# Tuning an antibody Fv against a bacterial archease

The site on this bacterial archease posed a problem of mixed chemistry. Acidic and basic side chains lay among small hydrophobic patches, spread over helix, strand and loop. A binder had to cover the greasy parts while accommodating the charged groups beside them.

Target sequence: MYRFLEHTADFKIQVIADSLEDLFKESVLALNEFLNPTLGGKTKEEEITLTSENLELLYIDFLSQILTKVYIEKMIFEAVDIKLDLEKNFLTAKLKGIEFKKITKDIKAVTYHQIKIENINGKYLGEFIIDV

Starting Fv: VH: EVQLQQSGAELVRPGASVKLSCTASGFDITDGHMHWVKQRPEQGLEWIGRIFPGYGDTRYAPKFQDKATITADTSSNTAYLQLSSLTSEDTAVYYCTRSLIGIPGPLDYWGQGTTLTVSS VL: DIQMTQTTSSLSASLGDRVTISCRASQDIGRNLNWYQQKPDGTVKLLIYYTDNLQSGVPSRFSGSGSGTDYSLTISNLEQEDIATYFCQQGGLSSYTFGGGTKLEIK

Folding the sequences together gives this model.
């Protein structure tokens, strides 16, 4: 006999920015802060391109791809340029990465659960949940 | 060894403009953000703004939006702060400082400061 | 704008003391809080970043703590070289603000 028991450790992250591009950029910085890195080593530039069904899925797909790159490449990133096409739900991002020596916290996933992007008086609020 | 070397003290008249410089050694300024910070006696530290060199992206505190212009020359590894329409309120020590890609909040290396005196 | 408040502007302590300097943010800043030391000659150094991470080369007698709106810097076993003004700061991509500073003097 076995059972599936619910066990989650998660954090809700809220980001407020003056533009959608800044919302995406600052959300990457929020992931970096949580990971709590010690930096050192080489930098490199990369570019990613994404499409999704809507803006909120594009946001989480972007953050999930960044998180995957962090673990595969052993780097943290800053999105230095973001181009959004909201008619096509399409994103191009230029990334600058820096190697880390260690991270002291871990993020298993950026989840699709309870994602939210709102425009409030010309500012954008983004919310998402990370599974740790 | 990371160092930020700032230009020397300035004595200027009200209404003039001044351009302060900050030359980096031991790192490439395109690998981070270059910031300027103002310190007046009794007023503490005020962030003026920053530049992301190579990309030209600048941000300013609202108070300094019409006062300050931050530029960089990547070939000389130097950041600049230009202050316009100087008044006695601009008399201060000005620091350059940097933050790294990915963690731009902490300001991990600071220049020695440049004293600006605005006097008639 | 997020305001950073250090209500204690001046603090006097003896060599060997444990000293705590407080900083309060006007809103929740997560853990995005940094501490700086400014020596009397004007030299500024980063001590602590992201609330509790010790910068390379900073003595282990310095430590940081806090969450939400309330943060502190602790100096254990106070030494003569610790005479300085201490500033807290929050900031990220678009905005940076400092506390008013706490000047530490040795009795």
């Amino acid at each position: 006999m076995y059972r599936f028991l619910e066990h989650t450790a998660d954090f809700k992250i809220q980001v407020i920015a003056d533009s959608l591009e800044d919302l995406f950029k600052e959300s990457v910085l929020a992931l970096n802060e949580f990971l709590n890195p010690t930096l050192g080593g080489k930098t490199k530039e990369e570019e990613i391109t994404l499409t999704s069904e809507n803006l909120e899925l594009l946001y989480i797909d972007f953050l999930s791809q960044i998180l995957t790159k962090v673990y595969i490449e052993k780097m943290i990133f800053e999105a230095v340029d973001i181009k959004l096409d909201l008619e096509k739900n399409f994103l191009t991002a230029k990334l600058k990465g820096i190697e880390f020596k260690k991270i002291t916290k871990d993020i298993k996933a950026v989840t699709y659960h309870q994602i939210k992007i709102e425009n409030i008086n010309g500012k954008y609020l983004g919310e998402f949940i990370i599974d740790v | 060894e990371v160092q930020l070397q700032q230009s020397g003290a300035e004595l200027v008249r009200p209404g003039a403009s001044v351009k302060l410089s900050c030359t980096a050694s031991g790192f490439d300024i395109t690998d981070g953000h270059m910031h300027w910070v103002k310190q007046r006696p009794e007023q503490g530290l005020e962030w003026i703004g920053r530049i992301f060199p190579g990309y030209g992206d600048t941000r300013y505190a609202p108070k300094f939006q019409d006062k300050a212009t931050i530029t960089a020359d990547t070939s000389s590894n130097t950041a600049y702060l230009q202050l316009s329409s100087l008044t006695s309120e601009d008399t201060a020590v000005y620091y350059c400082t940097r933050s790294l890609i990915g963690i731009p909040g902490p300001l991990d290396y600071w220049g020695q400061g440049t004293t600006l005196t605005v006097s008639s | 704008d997020i305001q950073m408040t250090q209500t204690t502007s001046s603090l006097s302590a003896s060599l060997g003391d444990r000293v705590t300097i407080s900083c309060r943010a006007s809103q929740d800043i997560g853990r995005n809080l940094n501490w700086y030391q400014q020596k009397p000659d004007g030299t500024v150094k980063l001590l602590i970043y992201y609330t509790d991470n010790l910068q390379s080369g900073v003595p282990s007698r310095f430590s940081g703590s806090g969450s939400g709106t309330d943060y502190s810097l602790t100096i254990s076993n106070l030494e003569q070289e610790d005479i300085a003004t201490y500033f807290c700061q929050q900031g990220g991509l678009s905005s940076y603000t400092f506390g008013g500073g706490t000047k530490l003097e040795i009795k």

All structures and outcomes here are computational predictions, and none came from an assay. Numbering runs sequentially along each chain rather than following an antibody scheme. Binder residues are marked VH or VL, and unmarked residues belong to the target. Each design was built on and compared with the best so far, called the working design.

## 1. VH G102P and VL N53T

The computed result for VH G102P with VL N53T was much weaker binding. In CDR-H3, the backbone of VH G102 had hydrogen-bonded to N32 and E78, while VL N53 in CDR-L2 had hydrogen-bonded to N36. The variant could not be docked reliably. Proline lacks an amide hydrogen and restricts the backbone, so it may have disrupted the loop, though the threonine could also have contributed. The starting Fv remained the working design.

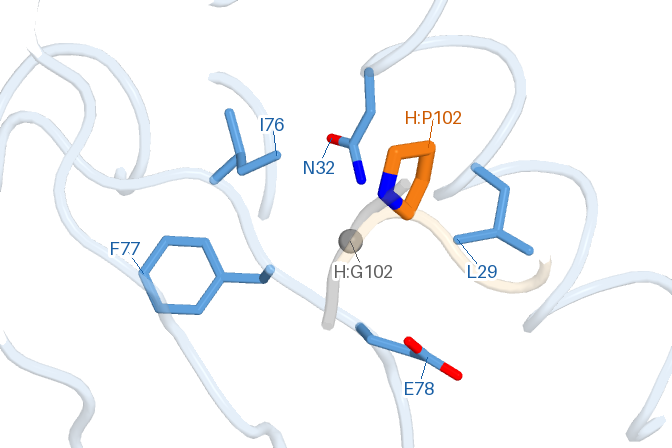
VH G102P overlaid on the earlier pose near N32 and E78, with the old side chain gray, the new one orange and target residues blue. The close-ups each come from a single predicted structure, whose polar contacts are dashed; only those that persist from model to model count as bonds in the text.

## 2. VH F52W and VL N53R

Pairing VH F52W with VL N53R brought a predicted gain in binding. In CDR-H2, phenylalanine had rested against E78 and V80, and the larger indole extended that coverage to A79 and K96. VL R53 kept the hydrogen bond to N36, lay against that residue and reached the backbone of E33, although VL R31 and VL N32 lost their backbone hydrogen bonds with E33. Greater reach plausibly helped at both positions, but this design could not divide the credit. Both mutations were carried forward.

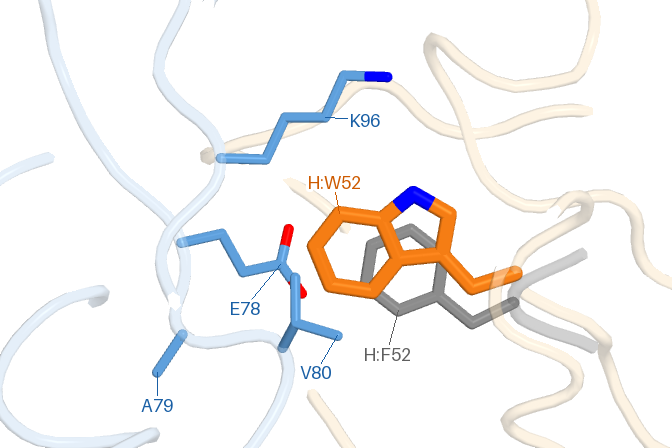
VH F52W beside E78, A79, V80 and K96.

## 3. VL R53Y

Swapping in VL R53Y left the Fv a far weaker predicted binder. Arginine had linked the E33 backbone to N36, and with tyrosine no dependable pose emerged. A rigid phenol probably could not reproduce the bonds of a flexible chain tipped with hydrogen-bond donors. Arginine stayed.

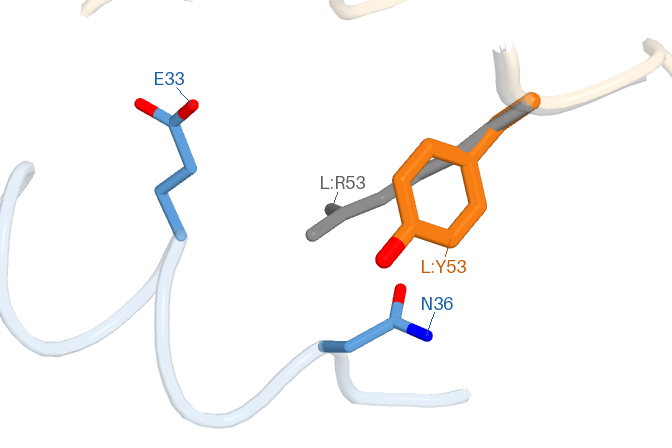
VL R53Y overlaid on the earlier pose near E33 and N36.

## 4. VH Y55G and VL S94N

VH Y55G with VL S94N left predicted affinity about where it was. Glycine gave up the CDR-H2 tyrosine's hydrogen bond to E45 and its packing against E45 and V80, and VH W52 also lost much of its coverage. In CDR-L3, asparagine hydrogen-bonded to D22 and E26, which serine had only grazed. Gains on one side may have offset losses on the other. Neither mutation was kept.

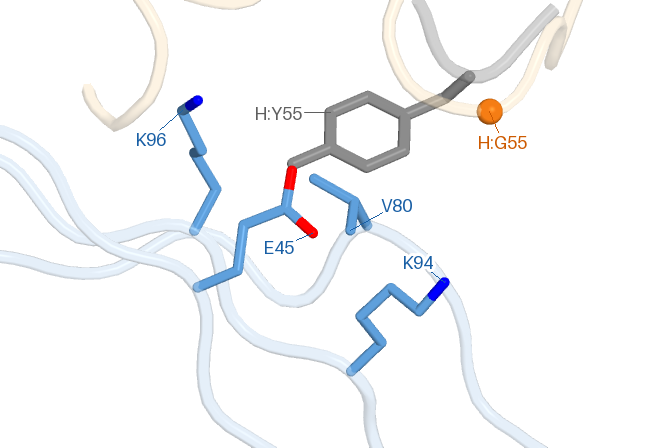
VH Y55G near E45, V80, K94 and K96.

## 5. VH Y55R

The modelled engagement of the VH Y55R variant faded sharply. The tyrosine's contacts with E45 and V80 gave way to a complex too uncertain to interpret. Arginine might seem a natural partner for E45, but K94 and K96 were also close. Since glycine had been tolerated alongside VL S94N, an unwelcome positive charge seemed a likelier cause than loss of the ring alone. The mutation was dropped.

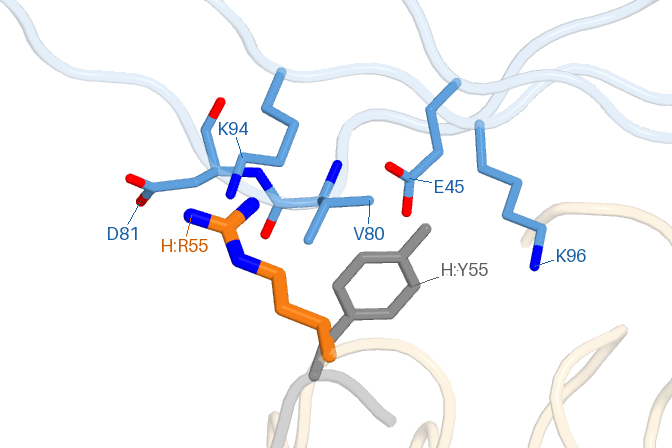
VH Y55R overlaid on the earlier pose among E45, V80, K94 and K96.

## 6. VL R53N

When VL R53N was introduced, the predicted complex was much weaker. This restored the original asparagine while keeping VH W52, and no trustworthy pose remained. The shorter side chain presumably could not span N36 and the E33 backbone as arginine had. The reversion showed that the working design depended on VL R53, which was retained.

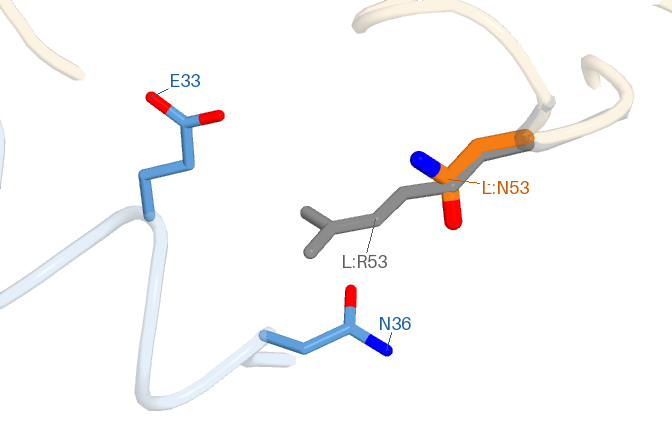
VL R53N overlaid on the earlier pose beside E33 and N36.

## 7. VH G54D

For VH G54D, the computation gave tighter binding. This CDR-H2 glycine had made no lasting contact, whereas aspartate formed a salt bridge with K96. The lysine in turn lost its backbone hydrogen bond with VH T30 and its salt bridge with VH D31. The exchange suggested that VH 54 was the better place from which to meet its charge. VH D54 joined the working design.

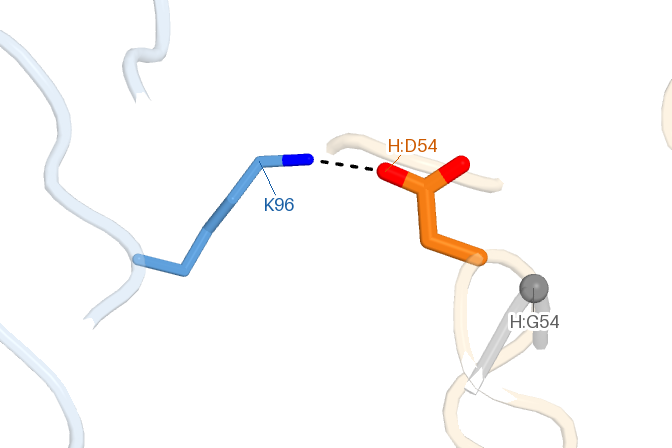
VH G54D next to K96.

## 8. VH H33N and VL Y50K

Predicted binding of the VH H33N and VL Y50K variant fell far below that of the working design. In CDR-H1, asparagine lost the histidine's hydrogen bond to E78. In CDR-L2, lysine replaced aromatic packing against E33 with a salt bridge, while VL R53 lost its bond to the E33 backbone and VH Y55 its bond to E45. An exposed ion pair, which competes with water, was probably poor compensation. Either mutation could have been responsible, and both were discarded.

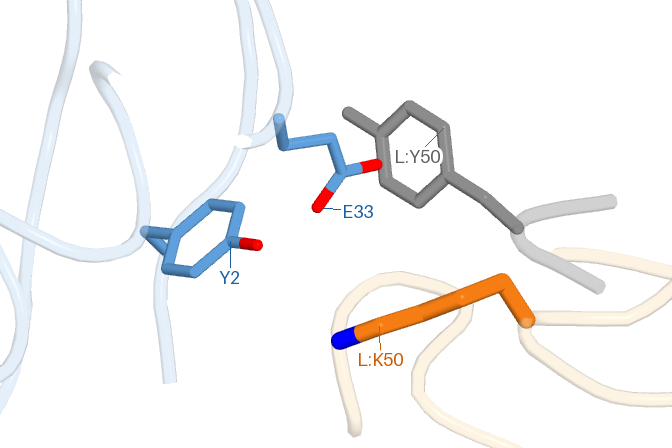
VL Y50K with target residues Y2 and E33.

## 9. VH W52F and VH Y55D

Combining VH W52F with VH Y55D made the Fv a much poorer binder in the model. The original rings had together covered the strand surface around E45, V80 and K96, and their replacements yielded no reliable pose. Less aromatic surface could explain this, as could an added acid near E45 and VH D54. The working design was unchanged.

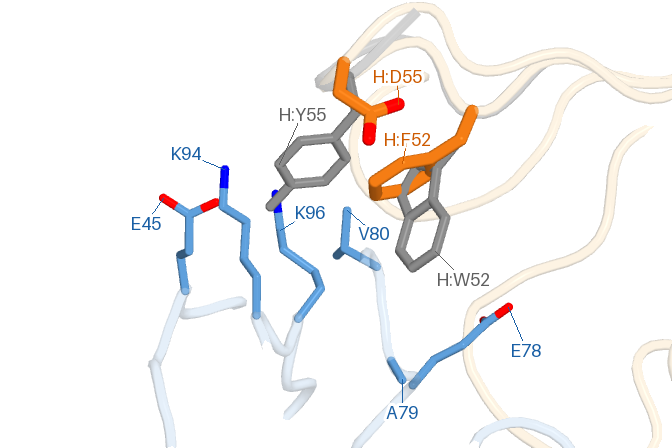
VH Y55D and VH W52F overlaid on the earlier pose near E45, E78, V80 and K96.

## 10. VL N32D

VL N32D had little effect on predicted affinity. By this stage the CDR-L1 asparagine had no persistent target contact, and aspartate placed a negative charge near E33. The expected repulsion carried no evident cost, perhaps because solvent screened it. The mutation was not adopted.

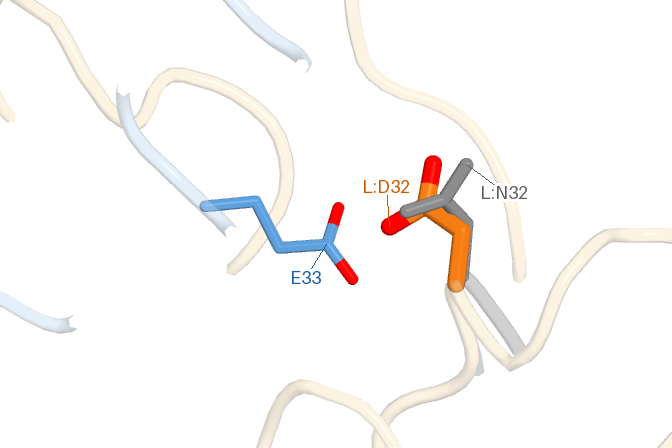
VL N32D near E33.

## 11. VH G32A and VH W52Y

With VH G32A and VH W52Y, computed engagement dropped steeply. Neither glycine nor alanine at VH 32, in CDR-H1, held a contact with the target. Tyrosine kept only V80 from the tryptophan's footprint, VH Y55 lost its hold on E45, and VH D54 now lay near that acid. The smaller ring was a plausible cause, though alanine might have altered its own loop. Both mutations were set aside.

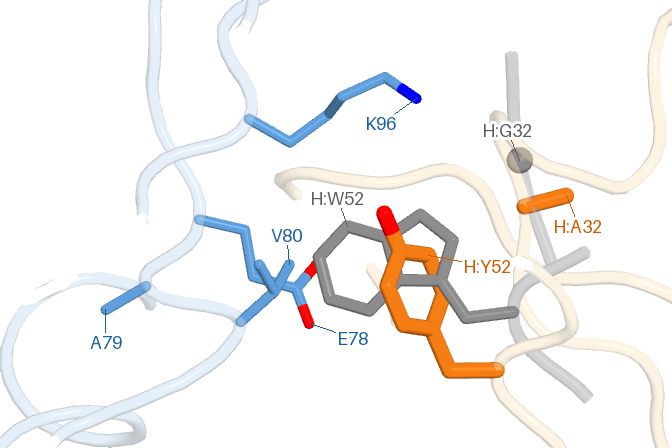
VH W52Y and VH G32A with E78, A79, V80 and K96.

## 12. VH H33Y and VH W52F

When VH H33Y and VH W52F were introduced, the modelled complex was far weaker. Tyrosine preserved the histidine's hydrogen bond to E78 and added packing against it, but phenylalanine touched only V80. Whatever the tyrosine offered, it apparently could not make up for the smaller ring at VH 52. Neither was carried forward.

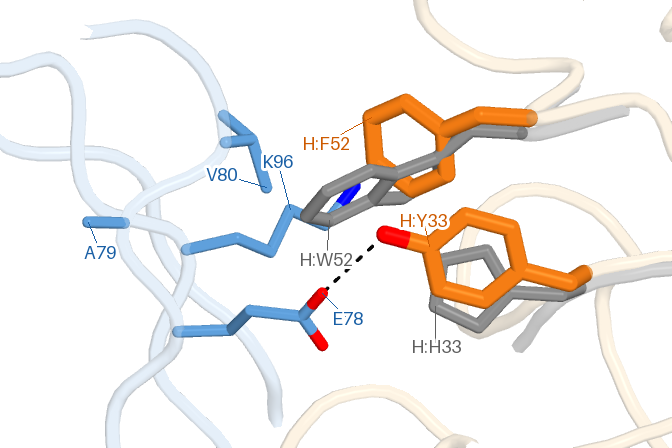
VH W52F and VH H33Y with E78, A79, V80 and K96.

## 13. VH W52F

The calculation for VH W52F alone gave much weaker binding. Phenylalanine still met V80 and K96 but lost E78 and A79. VH T30 and VH D31 regained their contacts with K96, yet VH Y55 stopped packing against E45 and VH D54 sat near its like charge. This design isolated the value of tryptophan, which seemed both to cover the strand and to position the rest of CDR-H2. VH W52 stayed.

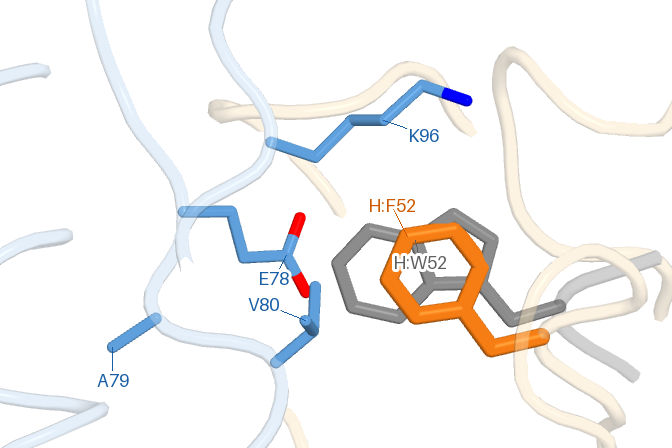
VH W52F against E78, A79, V80 and K96.

## 14. VH P106V and VL L93M

The variant carrying VH P106V and VL L93M showed a gain in predicted binding over the working design. VH 106, in CDR-H3, made no stable target contact before or after. In CDR-L3, leucine had packed against D22, K25 and E26, while methionine had no consistent partner. The contacts did not explain the improvement, and neither mutation was tested alone. Both were carried forward.

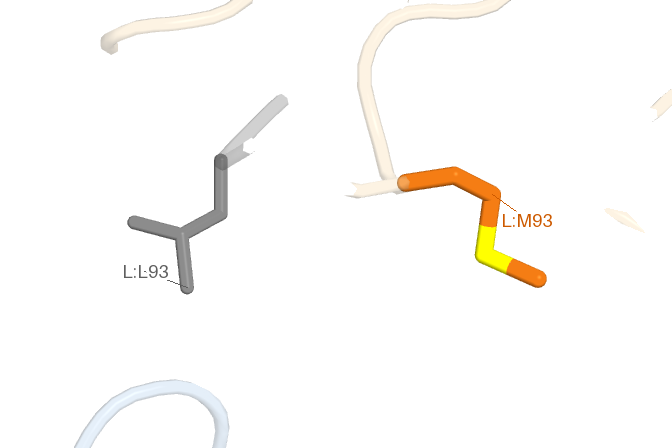
VL L93M, with the old binder overlaid on the new pose and no target residue close enough to draw.

## 15. VH G102L and VH I103L

Swapping in VH G102L and VH I103L greatly weakened predicted binding. The glycine backbone had bonded to N32 and E78, and isoleucine had leaned on L39. The variant had no credible pose. As with the earlier proline, there may have been no room for a side chain at VH 102, although both designs included a second mutation. The original residues stayed.

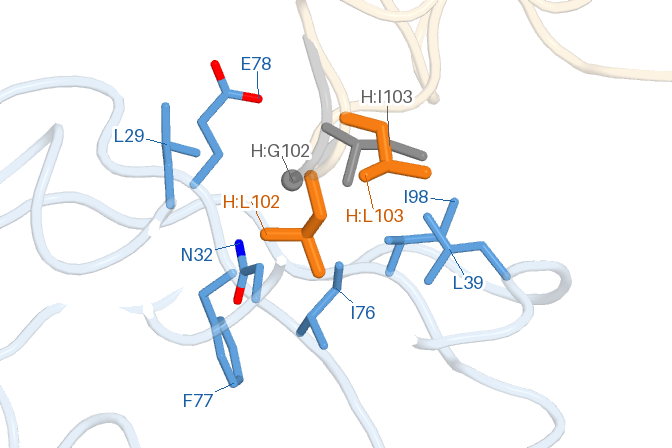
VH G102L and VH I103L overlaid on the earlier pose near N32, L39 and E78.

## 16. VH I101E and VL Y49M

VH I101E with VL Y49M cut predicted affinity severely. The CDR-H3 isoleucine had lain along K96, G97 and I98, whereas the framework tyrosine only brushed N36. The new complex could not be modelled with confidence. Glutamate probably suited this nonpolar contact poorly, especially with E78 nearby, but a framework effect could not be excluded. Both mutations were rejected.

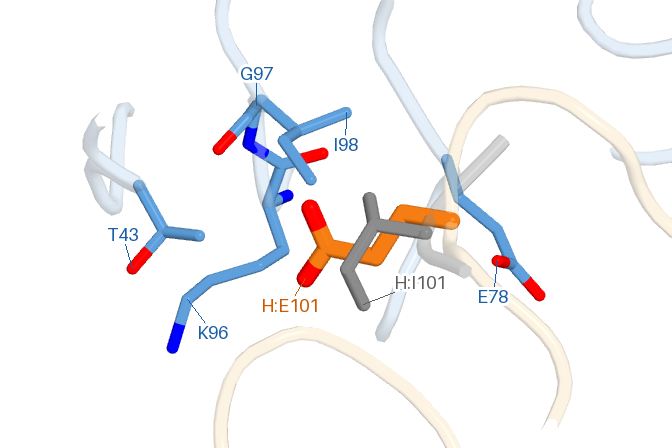
VH I101E overlaid on the earlier pose near E78, K96, G97 and I98.

## 17. VL Y50W and VL G92A

Predicted engagement held roughly steady with VL Y50W and VL G92A. Tryptophan kept the tyrosine's packing on E33 and reached P37, but VL R53 lost its hydrogen bond to the E33 backbone. These effects may have cancelled. In CDR-L3, alanine merely skimmed E26, as glycine had. The working design stood.

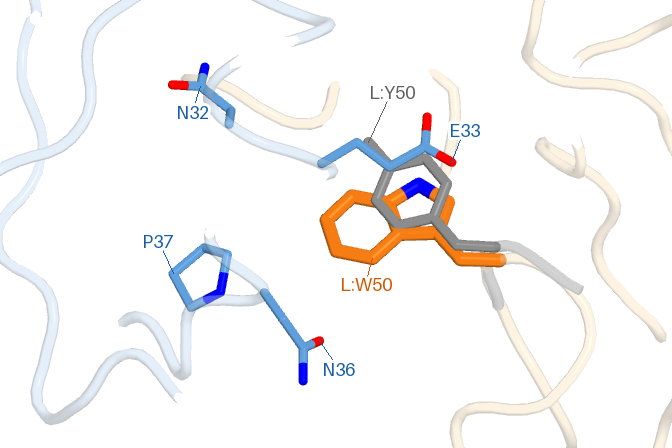
VL Y50W near N32, E33, N36 and P37.

## The resulting Fv

Design 14 was the best overall, carrying VH F52W, G54D and P106V with VL N53R and L93M. It was predicted to bind far better than the starting Fv, and its interface was modelled with confidence.

Final Fv: VH: EVQLQQSGAELVRPGASVKLSCTASGFDITDGHMHWVKQRPEQGLEWIGRIWPDYGDTRYAPKFQDKATITADTSSNTAYLQLSSLTSEDTAVYYCTRSLIGIPGVLDYWGQGTTLTVSS VL: DIQMTQTTSSLSASLGDRVTISCRASQDIGRNLNWYQQKPDGTVKLLIYYTDRLQSGVPSRFSGSGSGTDYSLTISNLEQEDIATYFCQQGGMSSYTFGGGTKLEIK

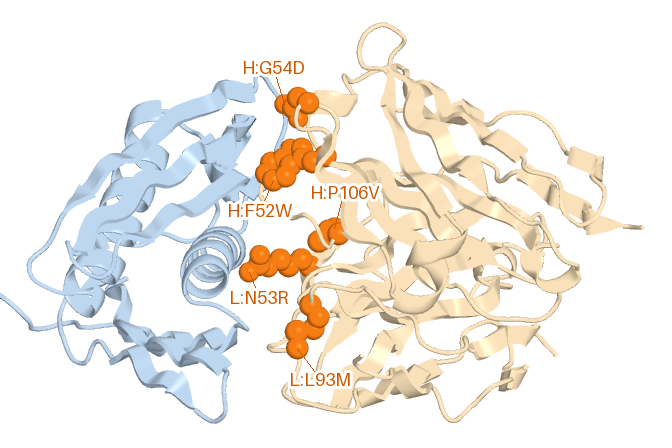
The whole final complex, with the target pale blue, the binder pale orange and side chains that differ from the start as orange spheres.

## What this target wants

The predictions most clearly favored tryptophan at VH 52 across E78, A79, V80 and K96, aspartate at VH 54 opposite K96, and arginine at VL 53 reaching N36 and the E33 backbone. Each was supported by a single-mutation comparison.

With less direct evidence, they favored keeping glycine at VH 102, whose backbone met N32 and E78, amid nonpolar CDR-H3 residues: VH L100 and VH I103 on L39, VH I101 along K96 to I98, and VH P104 on L29 and E78. A hydrogen-bonding ring at VH 33 for E78, an aromatic at VL 50 for E33, and tyrosine at VH 55 for E45 and V80 completed the interface, though that tyrosine was dispensable in one paired design. VH V106 and VL M93 were favored only as a pair, for reasons that remained unclear.

The predictions argued against smaller rings at VH 52, asparagine or tyrosine at VL 53, and arginine at VH 55. More tentatively, they disfavored a side chain at VH 102 or an acid at VH 101. A nearby opposite charge was not enough to justify a charged residue, which also had to suit its other neighbors and preserve the packing around it.